Interviewer: This site sets a mixed chemical problem: hydrophobic side chains lie among charged ones on a stretch of strands and loops, and a binder has to accommodate both. The target is a bacterial RelE/StbE family toxin, an mRNA interferase, and the binder is a nanobody.

Target sequence: MVLYKTPSFIRAAKQLIKKNPYISNDFKNTLEKLAEDPFDAQLKTHKLKGRLFGSYACSVNYEIRIIFQLIKDDDKREKIILFEGIGTHDNVY

Starting nanobody: DVQLVESGGGLVHPGGSLRLSCAASGRLFSYLAMGWFRQAPGKDREFVAAITPSGSKTYYADSVQGRFTISRDNDKNSVYLQMNSLKPEDTAVYYCAALFRGRGLGDEDAVAYWGRGTQVTVSS

Predicted starting complex, target first:
Amino acid sequence: MVLYKTPSFIRAAKQLIKKNPYISNDFKNTLEKLAEDPFDAQLKTHKLKGRLFGSYACSVNYEIRIIFQLIKDDDKREKIILFEGIGTHDNVY
Amino acid sequence: DVQLVESGGGLVHPGGSLRLSCAASGRLFSYLAMGWFRQAPGKDREFVAAITPSGSKTYYADSVQGRFTISRDNDKNSVYLQMNSLKPEDTAVYYCAALFRGRGLGDEDAVAYWGRGTQVTVSS
């Protein structure tokens, strides 16, 4: 998987980790799992509905979610993760 | 990372024409819808035009419909805005935007990446 981050995702992740430094390892581990297999059972990845239709959410922990899109690059036979957002359930949905 | 670089802005008289270009870096370009937004002094940034990833559909704000044409060249990773019959109210900084897939094309919250902007001034 190739990971693409947006400026808004980077800002949100930095702010979240600054306020909650203890999630830093969970965040790093979540990114590593996403890069290997976004449908790893530990990630609890699921499709979103409503205004975020077409995106997926996965769990960093019981509270924190990452929102992303999956794009298949047929020309390079690669899968791309485009990060959209990160935060608590109430803040990202 | 995706970078968007606009060019082609400048000063033009009313009734004139300009063509804006936006060059994108990276492999995401052909998978994302692209658009143009603009911000006039003292006003909120507003939607101008958008084009689907394949280029099969285009969308325009009412204020520019019939005067502006958005197009894209996926081989050159480029988006264009042909602006004809320019009016003083078209004066603004124009921003290229790459959009998240499946979002409302005129929504700023749908923008994944912004360009730095290019100035267009329509004046006598």
């Amino acid at each position: 998987m190739v990971l693409y981050k947006t400026p808004s995702f980077i800002r949100a992740a930095k702010q979240l980790i600054k306020k909650n430094p203890y999630i830093s390892n969970d965040f790093k581990n979540t990114l590593e799992k996403l890069a290997e297999d976004p449908f790893d059972a530990q990630l609890k990845t699921h499709k979103l509905k409503g205004r975020l239709f077409g995106s997926y959410a996965c769990s960093v922990n019981y509270e924190i979610r990452i929102i992303f899109q999956l794009i298949k690059d047929d020309d390079k036979r690669e899968k791309i993760i485009l990060f959209e957002g990160i935060g608590t359930h109430d803040n990202v949905y | 990372d995706v970078q968007l670089v606009e060019s082609g802005g400048g000063l033009v008289h009313p009734g004139g024409s300009l063509r804006l270009s936006c060059a994108a870096s990276g492999r995401l370009f052909s998978y994302l819808a692209m658009g143009w937004f603009r911000q006039a002094p003292g006003k909120d940034r507003e939607f101008v035009a958008a084009i689907t990833p394949s280029g099969s559909k285009t969308y325009y704000a009412d204020s520019v419909q019939g005067r502006f044409t958005i197009s894209r060249d996926n081989d050159k990773n480029s988006v264009y805005l042909q602006m004809n019959s320019l009016k003083p109210e078209d004066t603004a900084v124009y921003y290229c935007a790459a959009l998240f897939r499946g979002r409302g094309l005129g929504d700023e919250d749908a923008v994944a990446y912004w360009g730095r902007g290019t100035q267009v001034t329509v004046s006598s």

How does the nanobody sit at the outset?

Designer: Every structure and outcome here is computed, not measured. Numbering runs sequentially along each chain, not by an antibody scheme. The nanobody's framework Val2 and CDR1 Leu28 rest on target Tyr4, while CDR1 Tyr31 meets target Ile71 and Asp73. From CDR3, Phe100 and Tyr113 lie against target Leu82, and Arg103 pairs with target Glu84. Each trial mutates the best nanobody so far, the incumbent.

Interviewer: The first trial combines Ser30→Arg, Tyr31→His, Phe100→Leu and Arg103→Gln. What is the predicted consequence for binding?

Designer: Decline. Arg30 gains a salt bridge to target Asp75, but His31 lacks tyrosine's hydrogen bond to Asp73, and Leu100 covers less surface. Gln103 abandons target Leu52, Phe53, Ser55 and Glu84, although the binder's Arg101 swings over to replace some of those contacts. No single mutation can be blamed.

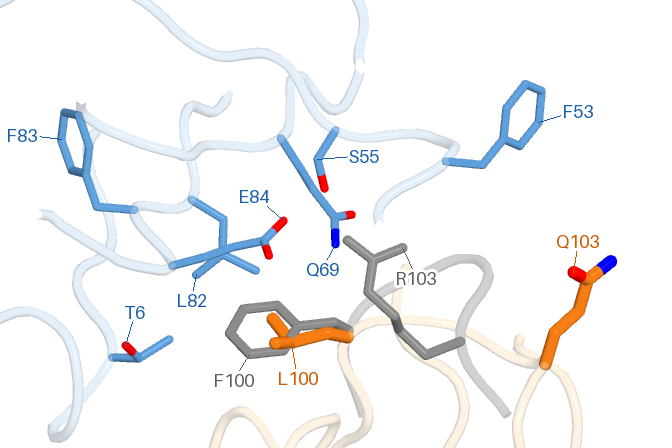
Phe100→Leu and Arg103→Gln near target Phe53, Ser55, Gln69 and Glu84, with old side chains gray, new ones orange and target residues blue. Here and below, any dashes link polar atoms that lie close in one sampled model; a bond that most other predictions lack is treated as absent in the text.

Interviewer: Predict the consequence of Arg103→Trp for target engagement.

Designer: Probably much weaker engagement. Arginine hydrogen-bonds to target Ser55 and the Phe53 backbone while neutralizing Glu84. Tryptophan makes no lasting contact, which suggests that bulk cannot replace a long, charged hydrogen-bond donor here.

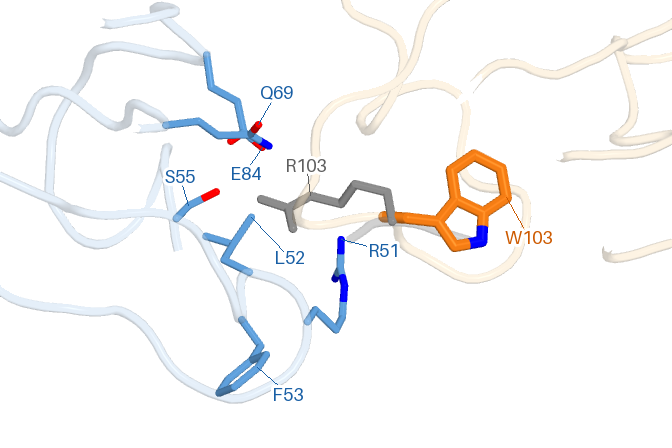
Arg103→Trp beside target Leu52, Phe53, Ser55 and Glu84.

Interviewer: Is weaker binding predicted with Arg27→Ser and Leu28→Ile in CDR1, plus Gly102→Trp and Tyr113→Gln in CDR3?

Designer: Yes, far weaker binding is predicted. Previously Arg27 paired with target Glu78, Leu28 touched Tyr4 and Ile80, and Tyr113 covered Thr6, Pro7 and Leu82. The variant has no reliable placement, so the losses cannot be apportioned.

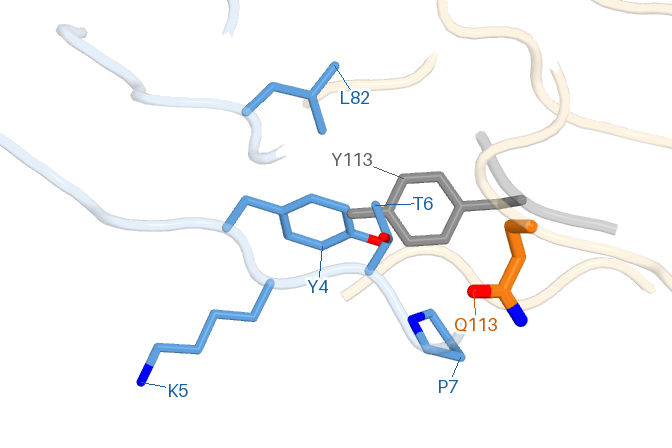
Tyr113→Gln beside target Lys5, Thr6, Pro7 and Leu82.

Interviewer: Say what Gly104→Asn with Gly106→Ser does to the interaction.

Designer: It is predicted to tighten it, and this variant becomes the incumbent. Neither CDR3 position holds a steady target contact before or after, so contacts don't explain the gain. Replacing flexible glycines may steady the loop.

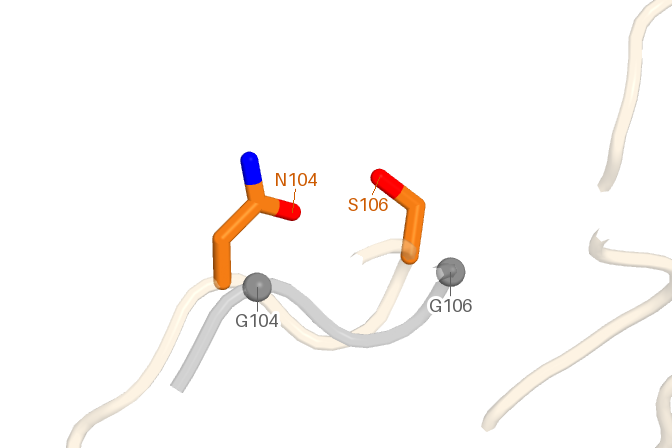
Gly104→Asn and Gly106→Ser, with no target residue close enough to draw.

Interviewer: Weaker or stronger: the binder with Tyr31→Thr and Gly102→Val?

Designer: Weaker, by prediction. Short threonine loses tyrosine's hold on target Ile71, Asp73 and Asp74. The binder shifts, and where Gly102 only grazed target Phe53, valine now lies against Leu3, Tyr4 and nearby residues. Those new contacts apparently don't repay the losses.

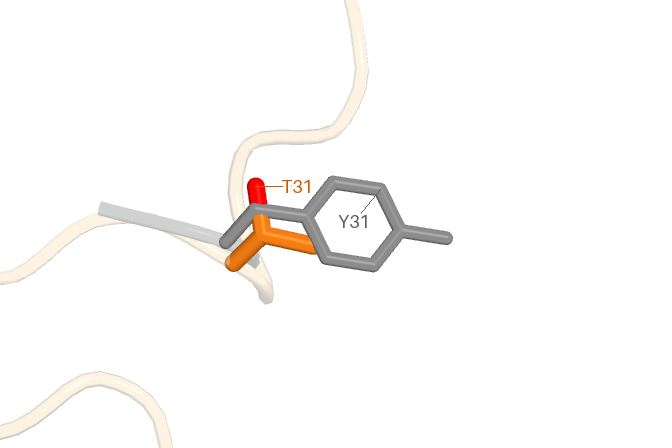
Tyr31→Thr, with the old binder laid onto the new pose and no target residue close enough to draw.

Interviewer: Sum up the predicted effect of Leu32→Ile in CDR1.

Designer: A steep decline. Leucine brushes target Ile71 and Leu82; isoleucine brushes only Leu82. That small change hardly explains the drop, though branching next to the backbone might disturb the loop.

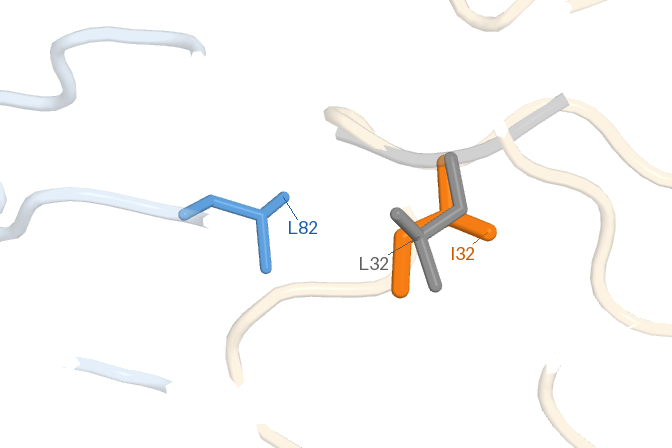
Leu32→Ile near target Leu82, with the old binder laid onto the new pose.

Interviewer: What do you predict for Leu32→Arg?

Designer: Probably much weaker engagement, with no dependable pose. A charge may sit badly beside hydrophobic target Ile71 and Leu82, but since isoleucine also fares poorly, leucine's particular shape seems to matter.

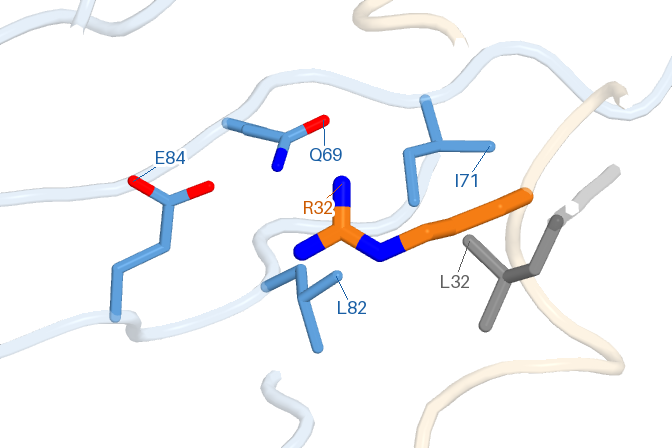
Leu32→Arg near target Gln69, Ile71, Leu82 and Glu84.

Interviewer: Would one expect Ala112→Ser, in CDR3, to bind less well than the incumbent?

Designer: Yes, much weaker binding is predicted. Alanine's light touch on target Thr6 and Pro7 disappears, and the neighboring binder residue Tyr113 stops leaning on target Lys5. The contacts leave so large an effect mostly unexplained.

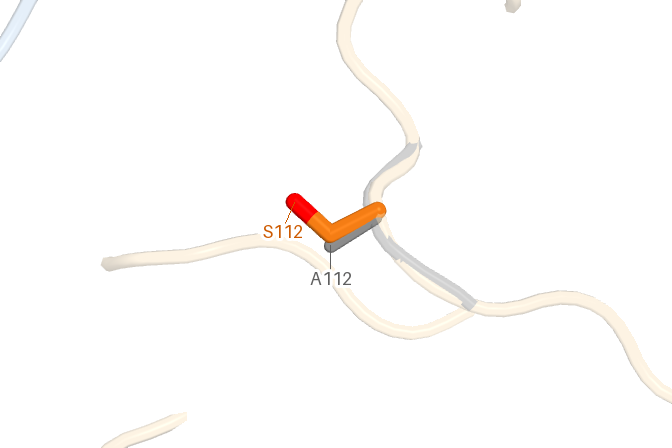
Ala112→Ser, with the old binder laid onto the new pose and no target residue close enough to draw.

Interviewer: What do Tyr31→Lys, Arg101→Glu, Arg103→Lys and Tyr113→Phe together do to the interaction?

Designer: They loosen it in the prediction. Lys31 forms a salt bridge with target Asp73, but Glu101 leaves Ile71, and Phe113, lacking a hydroxyl, loses the hydrogen bond to the Lys5 backbone. Lys103 keeps the Glu84 salt bridge without arginine's hydrogen bonds to the target loop. Charge pairing alone seems insufficient.

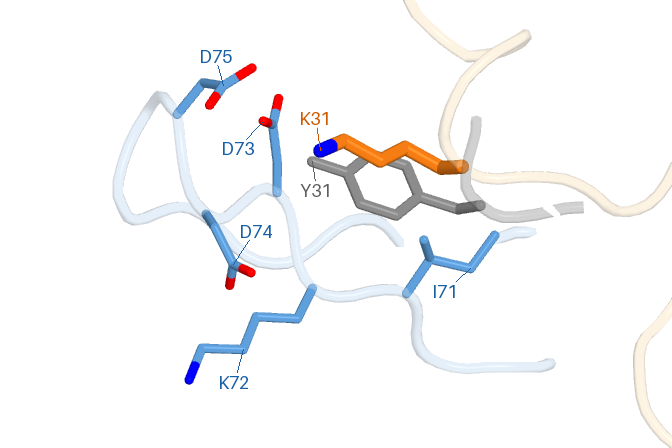
Tyr31→Lys beside target Ile71, Asp73 and Asp74.

Interviewer: Weaker or stronger with Tyr31→Leu, Phe100→Lys, Arg103→Gly and Ala112→Asn?

Designer: Far weaker, as modelled, and the complex has no trustworthy arrangement. The mutations remove the groups that bond to target Asp73 and Glu84 and put a charge near Leu82. Any of them could contribute.

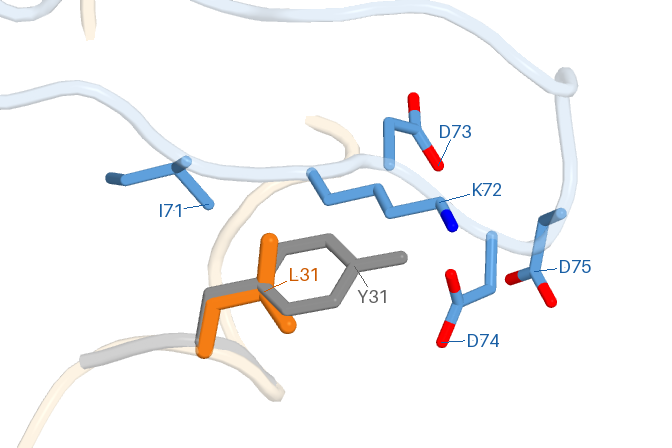
Tyr31→Leu near target Ile71 and Asp73, with the variant laid onto the earlier design's pose.

Interviewer: A verdict on the predicted effect of Arg103→His?

Designer: Decline. Histidine still touches target Leu52 and hydrogen-bonds to Glu84 and the Phe53 backbone. It loses the salt bridge and the bonds to Ser55 and the Leu52 backbone, plausibly because it is shorter and mostly uncharged.

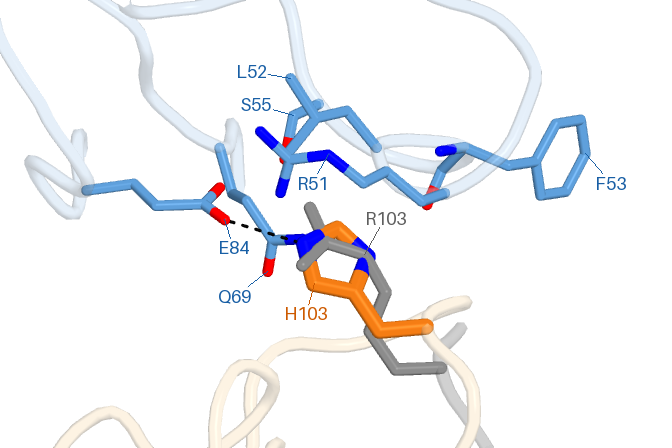
Arg103→His beside target Leu52, Phe53, Ser55 and Glu84.

Interviewer: Predict engagement with Gly102→Leu and Tyr113→Gly.

Designer: Probably much weaker. Leu102 finds no stable partner, and Gly113 merely skims target Pro7, where tyrosine spanned Lys5, Thr6, Pro7 and Leu82. The binder also shifts. Losing the ring is a likely cost, but the mutations aren't separated.

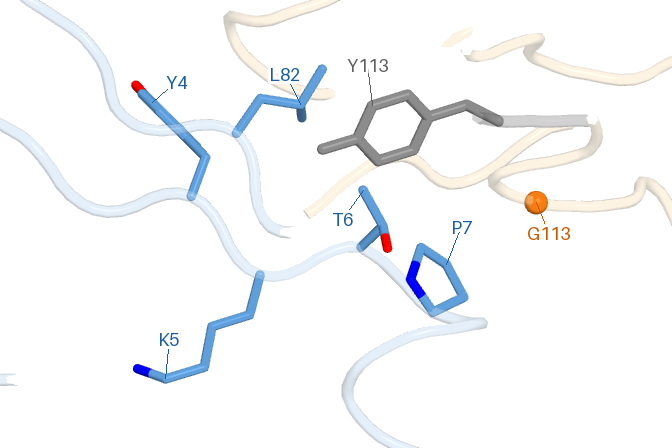
Tyr113→Gly beside target Lys5, Thr6, Pro7 and Leu82.

Interviewer: Is weaker binding predicted for Phe100→Leu alone?

Designer: No, better binding is predicted, and this variant becomes the incumbent. Leucine keeps target Gln69 and Glu84 but gives up Thr6 and Leu82. Meanwhile binder Tyr31 gains a hydrogen bond to target Glu78, and binder Arg27 releases Asp73 and Lys76. Perhaps the smaller side chain lets the loops settle better. Its presence in the first trial shows how a combination can mask a useful mutation.

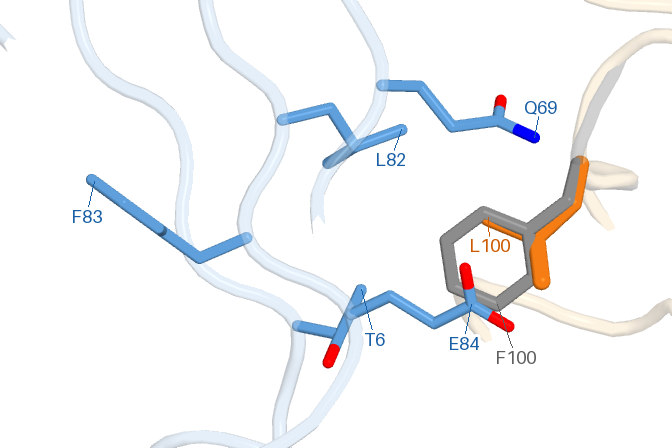
Phe100→Leu among target Thr6, Gln69, Leu82 and Glu84.

Interviewer: Say what Ser30→Arg, Tyr31→His, Ala33→Pro and Ala110→Ser do to the interaction.

Designer: They are predicted to tighten it, giving a new incumbent. His31 keeps target Ile71 and the Asp73 hydrogen bond while dropping Glu78 and Ile80. Binder Arg27 trades its salt bridge with target Glu78 for one with Asp73, despite approaching positive Lys76. Arg30, Pro33 and Ser110 make no steady contact. Proline might stiffen CDR1, but the credit belongs to the set.

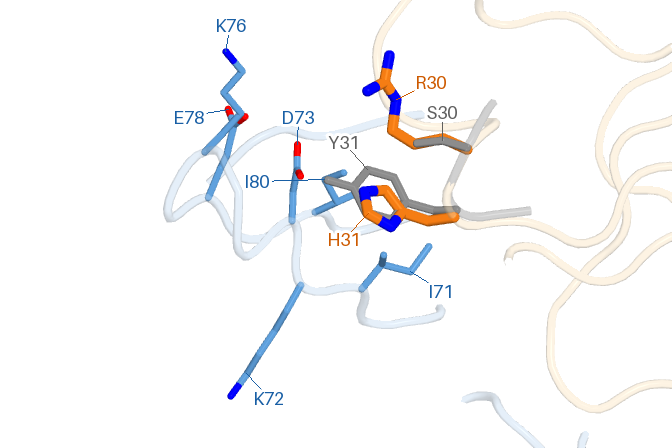
Tyr31→His and Ser30→Arg near target Ile71, Asp73, Lys76 and Glu78.

Interviewer: Weaker or stronger with Leu28→Phe and Arg103→Leu?

Designer: Far weaker by prediction, with no convincing pose. Leucine's side chain cannot supply arginine's bonds to target Ser55, Glu84 and the backbone from Arg51 to Phe53. Phenylalanine might also crowd target Tyr4.

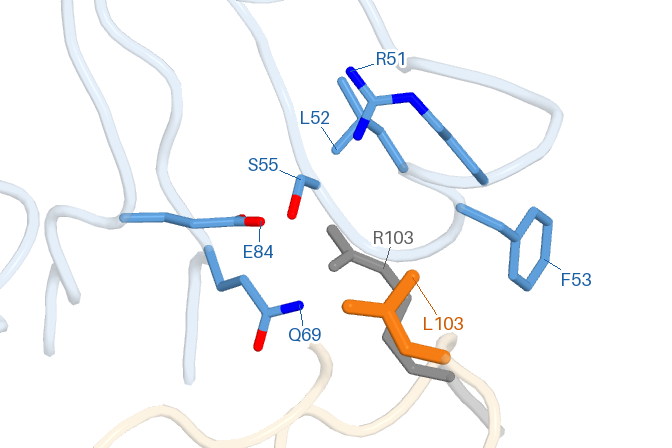
Arg103→Leu near target Arg51, Phe53, Ser55 and Glu84, with the variant laid onto the earlier design's pose.

Interviewer: Briefly, what is the predicted consequence of Leu28→Lys?

Designer: A steep decline, and the binder's position becomes uncertain. Leucine rests on target Tyr4, near Ile80, and lysine presumably brings an unwelcome charge to that hydrophobic patch.

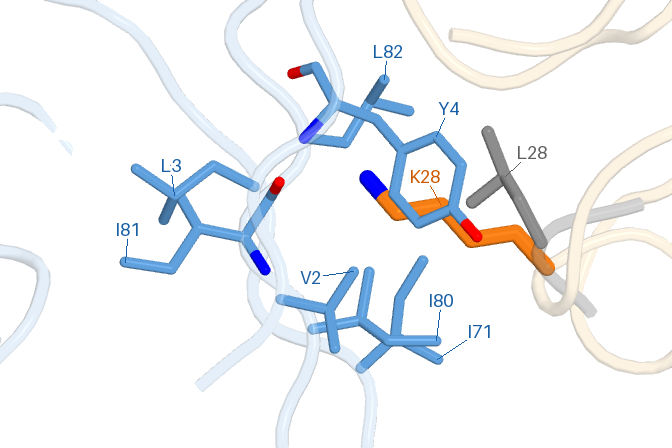
Leu28→Lys near target Tyr4, Ile71 and Ile80, with the variant laid onto the earlier design's pose.

Interviewer: Which design comes out best overall?

Designer: The one carrying Ser30→Arg, Tyr31→His, Ala33→Pro, Phe100→Leu, Gly104→Asn, Gly106→Ser and Ala110→Ser. It is predicted to bind far better than the start, with a confidently modelled interface.

Final nanobody: DVQLVESGGGLVHPGGSLRLSCAASGRLFRHLPMGWFRQAPGKDREFVAAITPSGSKTYYADSVQGRFTISRDNDKNSVYLQMNSLKPEDTAVYYCAALLRGRNLSDEDSVAYWGRGTQVTVSS

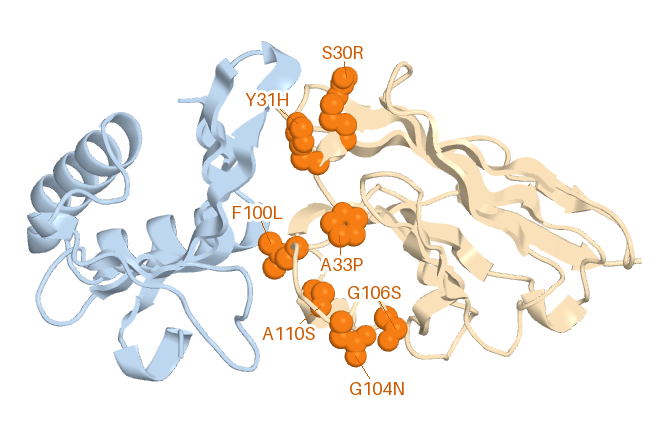
The final complex, with the target pale blue, the binder pale orange and side chains that differ from the start as orange spheres.

Interviewer: So what does this target want from a binder?

Designer: The predictions favor arginine at binder position 103, linking target Glu84 to the Arg51–Ser55 loop. They favor Leu28 against target Tyr4, Leu32 beside Leu82, and leucine over phenylalanine at 100, against Gln69 and Glu84. At 31 they suggest a ring that can touch target Ile71 and hydrogen-bond to Asp73. At 113 they suggest tyrosine, covering target Thr6 and Pro7 and bonding to the Lys5 backbone, with alanine kept at 112.

They disfavor charge at 28 or 32, even a conservative swap at 32 or 112, and replacing Arg103. Enlarging Gly102 also looks risky, though it is only tried alongside other mutations. The room for predicted gains lies partly away from direct contact, as at 104 and 106, where a mutation may help shape the loop.